# Minibinder variants against the DUF465 domain-containing protein of an Acidobacteriota bacterium

Target sequence: MSNRVADIQQILSTEDAEFRQWVEEHHACESRLSELASKPQVTIEEEMEEKTLKKRKLHLKDQMAARIRTYESSNSVA

Starting binder sequence: MTLEERFRENLRKRGMDSPAATLDQFMKNMDLAIDLRGVEGGRDLVDFYKRAFGDEEVDRMVEIYLRRKAAD

A model of the two together, with the target as the first chain:
């Protein structure tokens, strides 16, 4: 299953506009989280932002995993 | 048509058929693959890209990815 999940992820990233948007948003979350993690000190506002970004990233991850499973079900016979 | 061929064709239709044009997408796809499935996810994605574009080009993309992540 591991190879198939990666294959489906790549196909969806080029064929599914909504999936592409989720990938972009995931990347934006990753980038900002990396910036915050590199700081020796963060403000209270930045700490709250970090928590919000982690929740958003998790949500995007769940959505994309579900879309991959849907694609796999629809195309498992073919 | 294989999934690799379909992926390459889809990128070509979007004007992303050169290494430079593909790199940004690769970086984002790697972040996602690793988040979804850890190191195994990243490895499987690299293998897929190698089937689509060849070893040398993808090895260069991986090097750039790792360098940028180390700079984070």
């Amino acid at each position: 299953m591991s190879n198939r999940v990666a294959d489906i992820q790549q196909i969806l990233s080029t064929e599914d506009a909504e999936f592409r948007q989720w990938v972009e948003e995931h990347h934006a979350c990753e980038s900002r989280l990396s910036e915050l993690a590199s700081k020796p000190q963060v403000t209270i506002e930045e700490e709250m932002e970090e928590k919000t970004l982690k929740k958003r990233k998790l949500h995007l991850k769940d959505q994309m995993a579900a879309r991959i499973r849907t694609y796999e079900s629809s195309n498992s016979v073919a | 048509m294989t999934l690799e061929e379909r992926f390459r064709e889809n990128l070509r239709k979007r004007g992303m058929d050169s290494p430079a044009a593909t790199l940004d997408q690769f970086m984002k796809n790697m972040d996602l693959a690793i988040d979804l499935r850890g190191v195994e996810g990243g490895r499987d994605l690299v293998d897929f890209y190698k089937r689509a574009f060849g070893d040398e080009e993808v090895d260069r993309m991986v090097e750039i990815y790792l360098r940028r992540k180390a700079a984070d």

Binding was never measured, and every structure and outcome described here was computed by a predictive model.

1. Y49R was predicted to be severely damaging relative to the starting design, which served as the reference. Binder Y49, on helix 3, had only grazed target Q10, yet the variant could not be placed reliably on the target. So light a contact did not explain the loss, and the ring may instead have supported the binder's own fold.

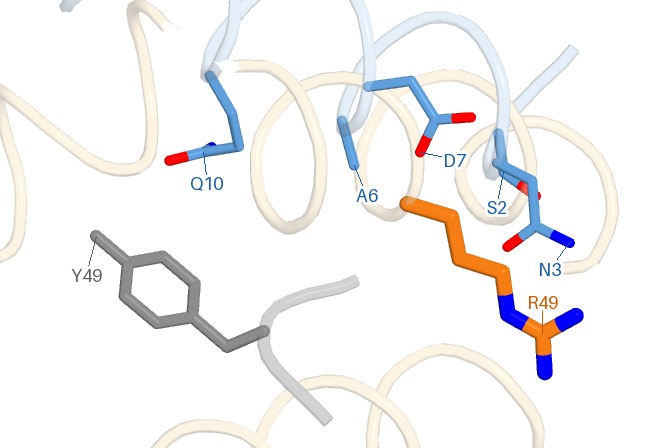
Y49R overlaid on the reference pose near target A6, D7 and Q10, with the old side chain in gray, the new one in orange and target residues in blue. Here and below, any dashes link polar atoms that lie close in one sampled model; the text goes by what most predictions agree on, which may be fewer bonds.

2. With L32Q, the modelled interface deteriorated sharply, and the edit was dropped. Binder L32, on helix 2, had nestled against target Q9, F19, H26 and M64, whereas the glutamine variant had no dependable binding position. A polar amide was probably a poor match for this largely nonpolar patch.

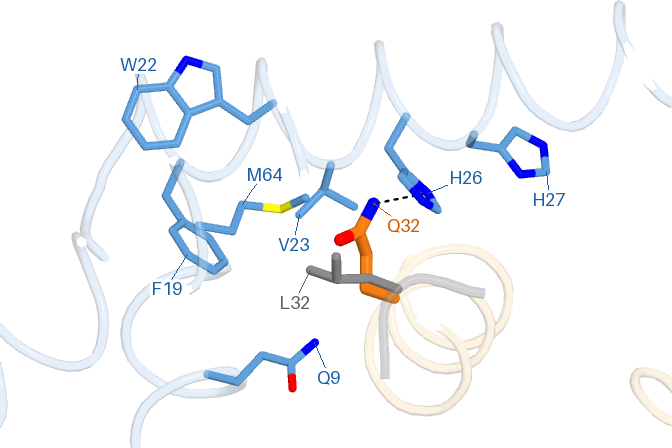
L32Q among target Q9, F19, H26 and M64.

3. D35N+D44E gave a poorer predicted binder and was not kept. On binder helix 2, D35 had formed a hydrogen bond to target H26 and a salt bridge with target K61. N35 lost both, although it still touched H26 and kept a backbone hydrogen bond with K61. On helix 3, D44 had rested against target N3, while E44 only brushed target A6. The lost charge pair was a plausible cause, but neither edit was tested alone.

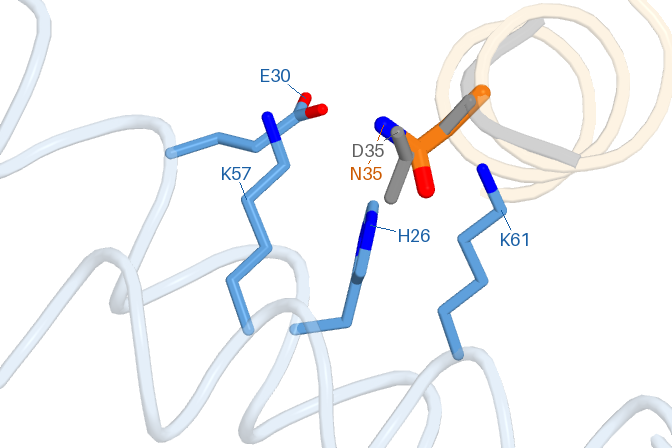
D35N beside target H26, E30, K57 and K61.

4. R14T+F48Y was predicted to be strongly damaging, so the reference stood. Binder R14, on helix 1, had sat near the similarly charged target R20, and F48, on helix 3, had lain against target D7 and Q10. The variant's placement was too uncertain to show new contacts, and the loss could not be assigned to either edit.

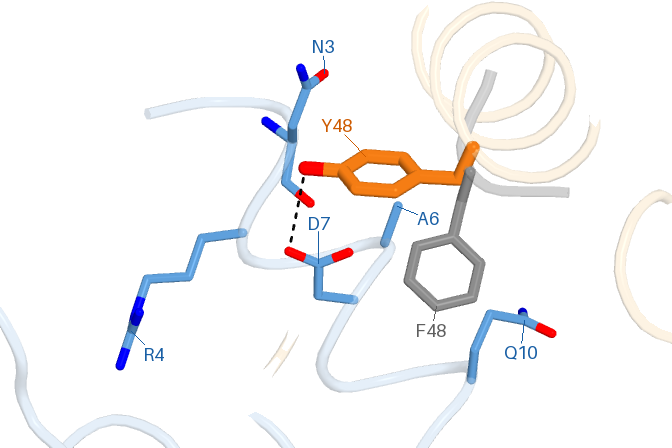
F48Y near target N3, A6, D7 and Q10.

5. With L36M+L45I, the modelled interface improved, and this variant became the reference. On binder helix 2, M36 kept the leucine's contact with target K61 and also reached target A65. On helix 3, I45 retained target Q10 and added target A6. Binder D35 gained a salt bridge with target K57 but lost its backbone hydrogen bond with K61. Both new side chains may have fitted the surface more fully, though their separate contributions were unknown.

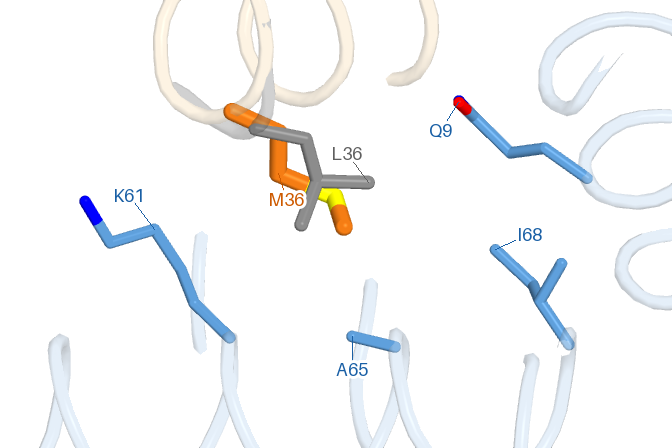
L36M with target Q9, K61, A65 and I68.

6. D35H+R51L produced a far poorer predicted binder and was discarded. Binder D35 had paired with target K57 and K61, and R51, on helix 3, with target D7. No trustworthy complex emerged for the variant. Removing salt bridges from two helices at once was a likely cause, although either edit might have dominated.

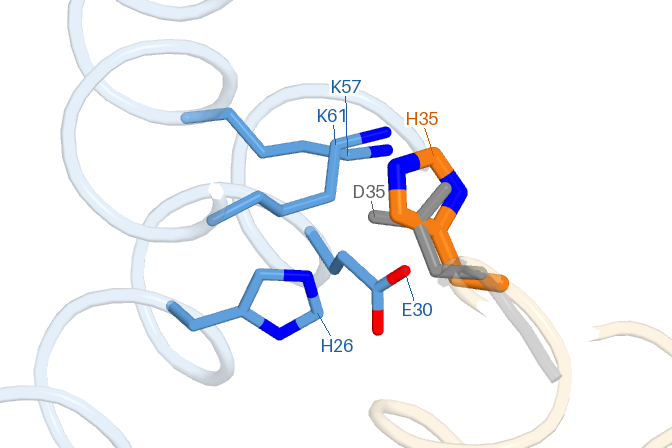
D35H overlaid on the reference pose by target H26, E30, K57 and K61.

7. R37Q was predicted to be tolerated, with no clear gain, and the reference was unchanged. At this helix 2 position, arginine and glutamine both touched target V5, and binder D35 regained its backbone hydrogen bond with target K61. The positive charge appeared dispensable, as might be expected beside a valine.

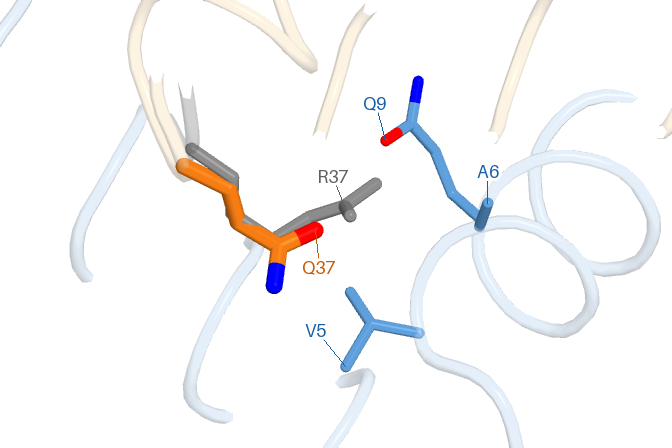
R37Q next to target V5, A6 and Q9.

8. D35N+Y49N made the modelled interface deteriorate greatly, and neither edit was retained. The pair removed the binder carboxylate that had engaged target K57 and K61, along with the ring that had skimmed target Q10, and left the binding position unresolved. This agreed with steps 1 and 3 without separating the two effects.

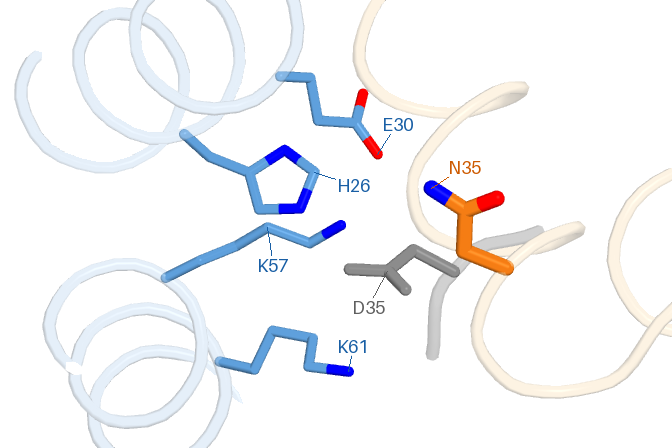
D35N superimposed on the reference pose with target H26, E30, K57 and K61.

9. R14L was predicted to be advantageous and was carried forward. Binder R14 had pressed against target R20, bringing two positive charges together, whereas L14 settled against target T14. Elsewhere, binder N10 gained contact with target E15, and binder N29 added a hydrogen bond to target Q9. Relief of charge repulsion was a reasonable explanation.

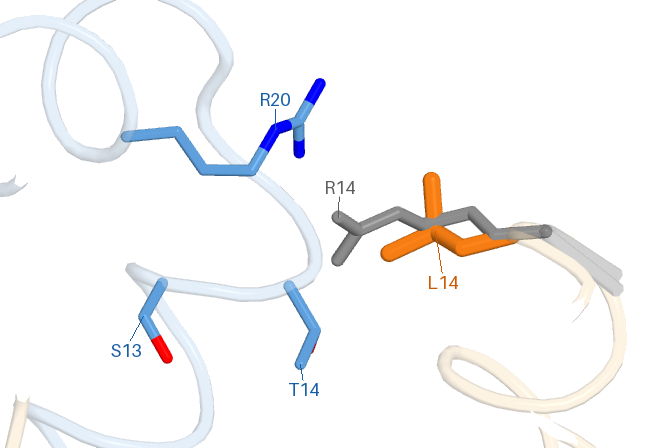
R14L alongside target S13, T14 and R20.

10. N10F yielded a much poorer predicted binder and was set aside. Binder N10, on helix 1, had hydrogen-bonded to target T14 and E15, while the variant had no convincing position on the target. A phenyl ring could not supply those bonds and may also have been too bulky.

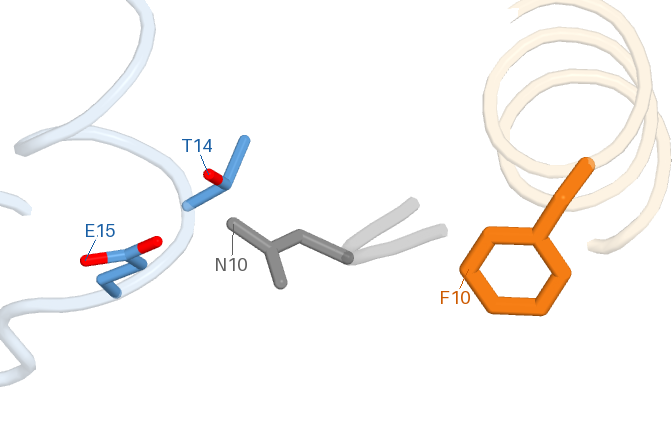
N10F laid over the reference pose beside target T14 and E15.

11. K28R+M36D was predicted to be highly damaging and was not adopted. On binder helix 2, K28 had made a salt bridge with target E24 and touched target H27, and M36 had lain against target K61 and A65. The new contacts could not be modelled reliably. Since arginine preserved the charge, a carboxylate at a nonpolar contact seemed the likelier problem, but no variant isolated it.

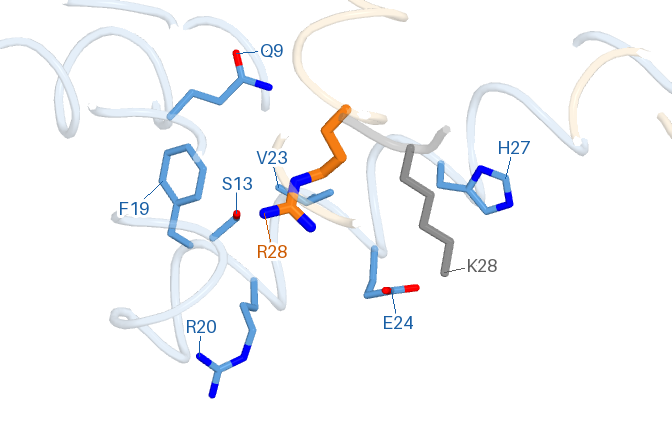
K28R overlaid on the reference pose near target R20, V23, E24 and H27.

12. After F48N, the modelled interface deteriorated severely, and the reference kept its phenylalanine. Binder F48 had lain across target D7 and Q10. N48 hydrogen-bonded to both but stayed packed only against Q10. Binder L11 also lost contact with target T14, and binder N29 lost some of its contacts with target Q9 and Q10. The new hydrogen bonds, including one from binder D31 to target H27, apparently could not replace the ring's broad surface.

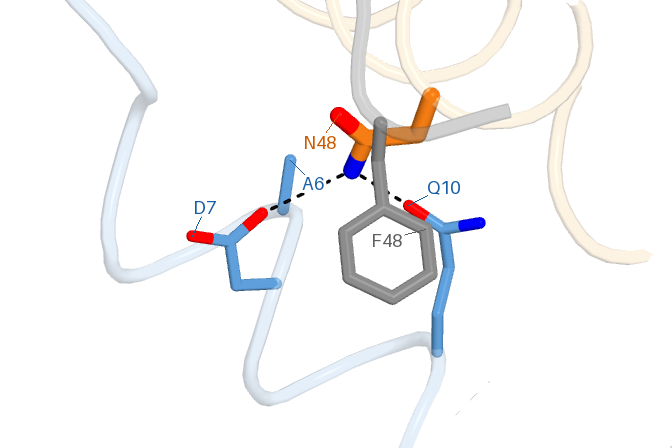
F48N facing target A6, D7 and Q10.

13. I45Y was a poorer predicted binder than the reference and was dropped. Binder Y45 kept the isoleucine's contacts with target A6 and Q10, reached target Q9 and hydrogen-bonded to Q10, while binder N29 lost its packing against Q10. The added contacts did not account for the result, although the larger ring may have crowded its neighbours.

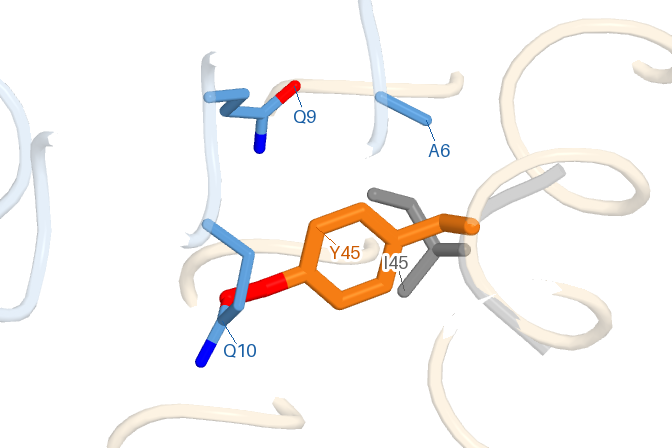
I45Y with target A6, Q9 and Q10.

14. Y49E was predicted to be very damaging, so the tyrosine stayed. Binder Y49 by now rested against target Q10, and the glutamate variant could not be positioned with any certainty. Positive and negative replacements had each fared badly as single edits, which pointed to loss of the tyrosine more than to a particular charge.

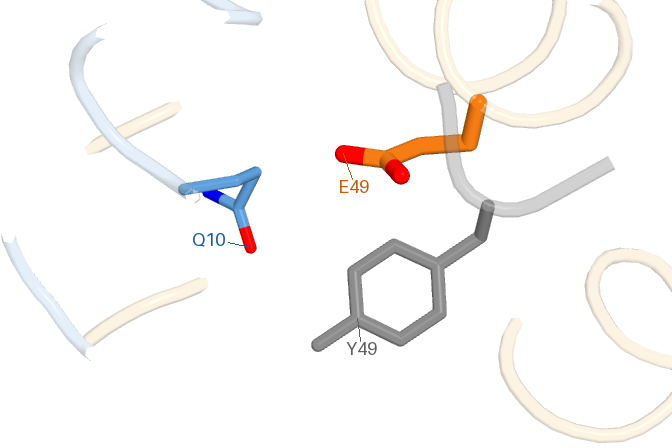
Y49E superimposed on the reference pose next to target Q10.

15. Q25L gave a better predicted binder, which became the reference. On binder helix 2, Q25 had hydrogen-bonded to target S13, whereas L25 only skirted target S13 and T14. Elsewhere, binder L14 reached target R20, and binder D31 and D72 formed hydrogen bonds to target H27 and S34, respectively. D31 no longer sat close to the acidic target E30, though binder D35 lost its salt bridge with target K57. The local contacts did not explain the gain, which may have come from a small shift in how the binder sat.

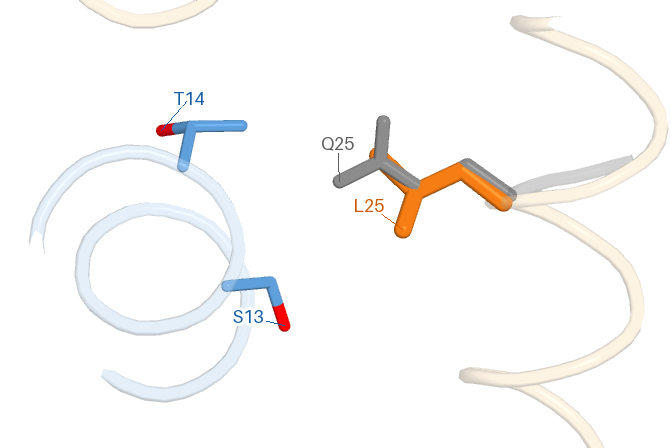
Q25L beside target S13 and T14.

16. L14N was predicted to be tolerated, faring about as well as the reference, which remained in place. Binder L14 had touched target T14 and R20, while N14 hydrogen-bonded to the backbone of T14. Binder D31 and D72 lost the hydrogen bonds gained in step 15, and binder D35 traded its backbone bond with target K61 for a salt bridge with target K57. Since a neutral polar residue served about equally well, the gain in step 9 probably came from removing arginine.

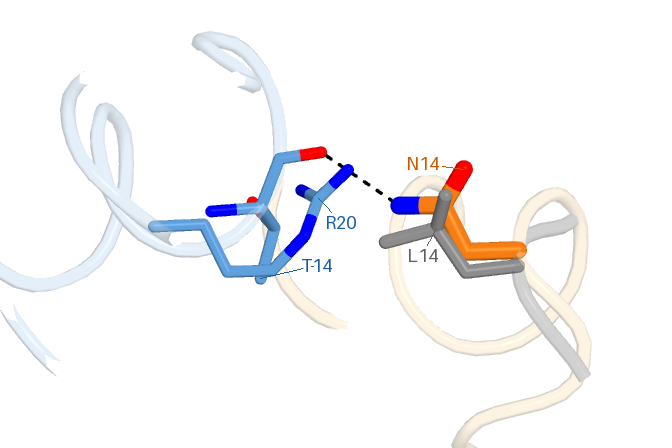
L14N near target T14 and R20.

17. With D35E, the modelled interface deteriorated, and the aspartate was kept. Binder E35 touched target K57 and K61 and formed a salt bridge with K57, but gave up the aspartate's bonds to target H26 and K61. Binder D31 also lost its hydrogen bond to target H27. The charge was unchanged, so the extra methylene probably put the carboxylate out of position.

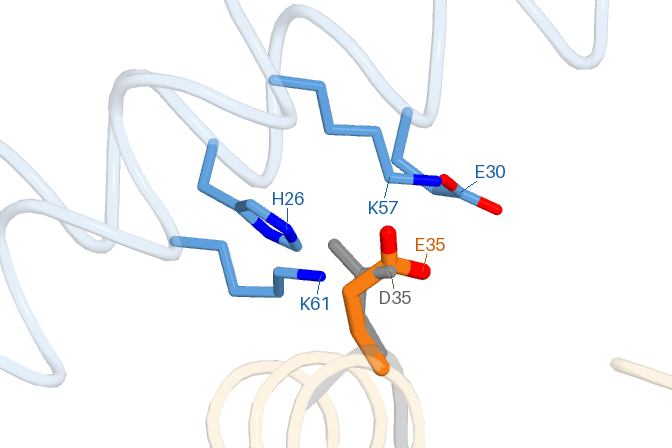
D35E among target H26, E30, K57 and K61.

The best design overall was the reference from step 15, carrying R14L+Q25L+L36M+L45I. It was a far better predicted binder than the starting design, and its interface was modelled with confidence.

Final binder sequence: MTLEERFRENLRKLGMDSPAATLDLFMKNMDLAIDMRGVEGGRDIVDFYKRAFGDEEVDRMVEIYLRRKAAD

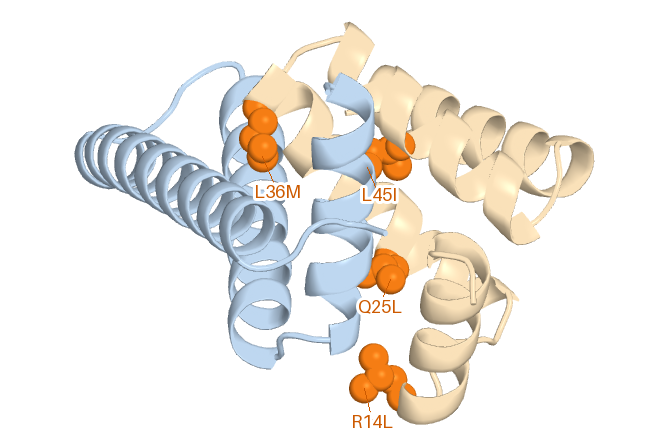
The whole final complex, with the target in pale blue, the binder in pale orange and the side chains that differ from the start as orange spheres.

Against this target, the predictions favored nonpolar packing flanked by well-placed polar groups. On binder helix 2, that meant leucine at 32 against target H26 and M64, and a short acidic residue at 35 to engage target H26 and K61. On helix 3, it meant the aromatic F48 and Y49 around target Q10. Methionine at 36, against target K61, A65 and I68, and isoleucine at 45, against target A6 and Q10, were favored as a pair, and leucine was preferred to glutamine at 25. On helix 1, the models favored a small hydrogen-bonding residue at 10, facing target T14 and E15, and an uncharged leucine or asparagine at 14. The final model also held salt bridges from binder R6, K28 and R51 to target E15, E24 and D7, respectively, and hydrogen bonds from binder N29, though none of these positions was edited alone.

The predictions argued against a positive charge beside target R20, polar amides at binder positions 32 and 48, charged residues at 49, bulky rings at 10 and 45, and a longer acid at 35. Neutralizing D35 or placing an acid at 36 also appeared unfavorable, but was seen only alongside other edits.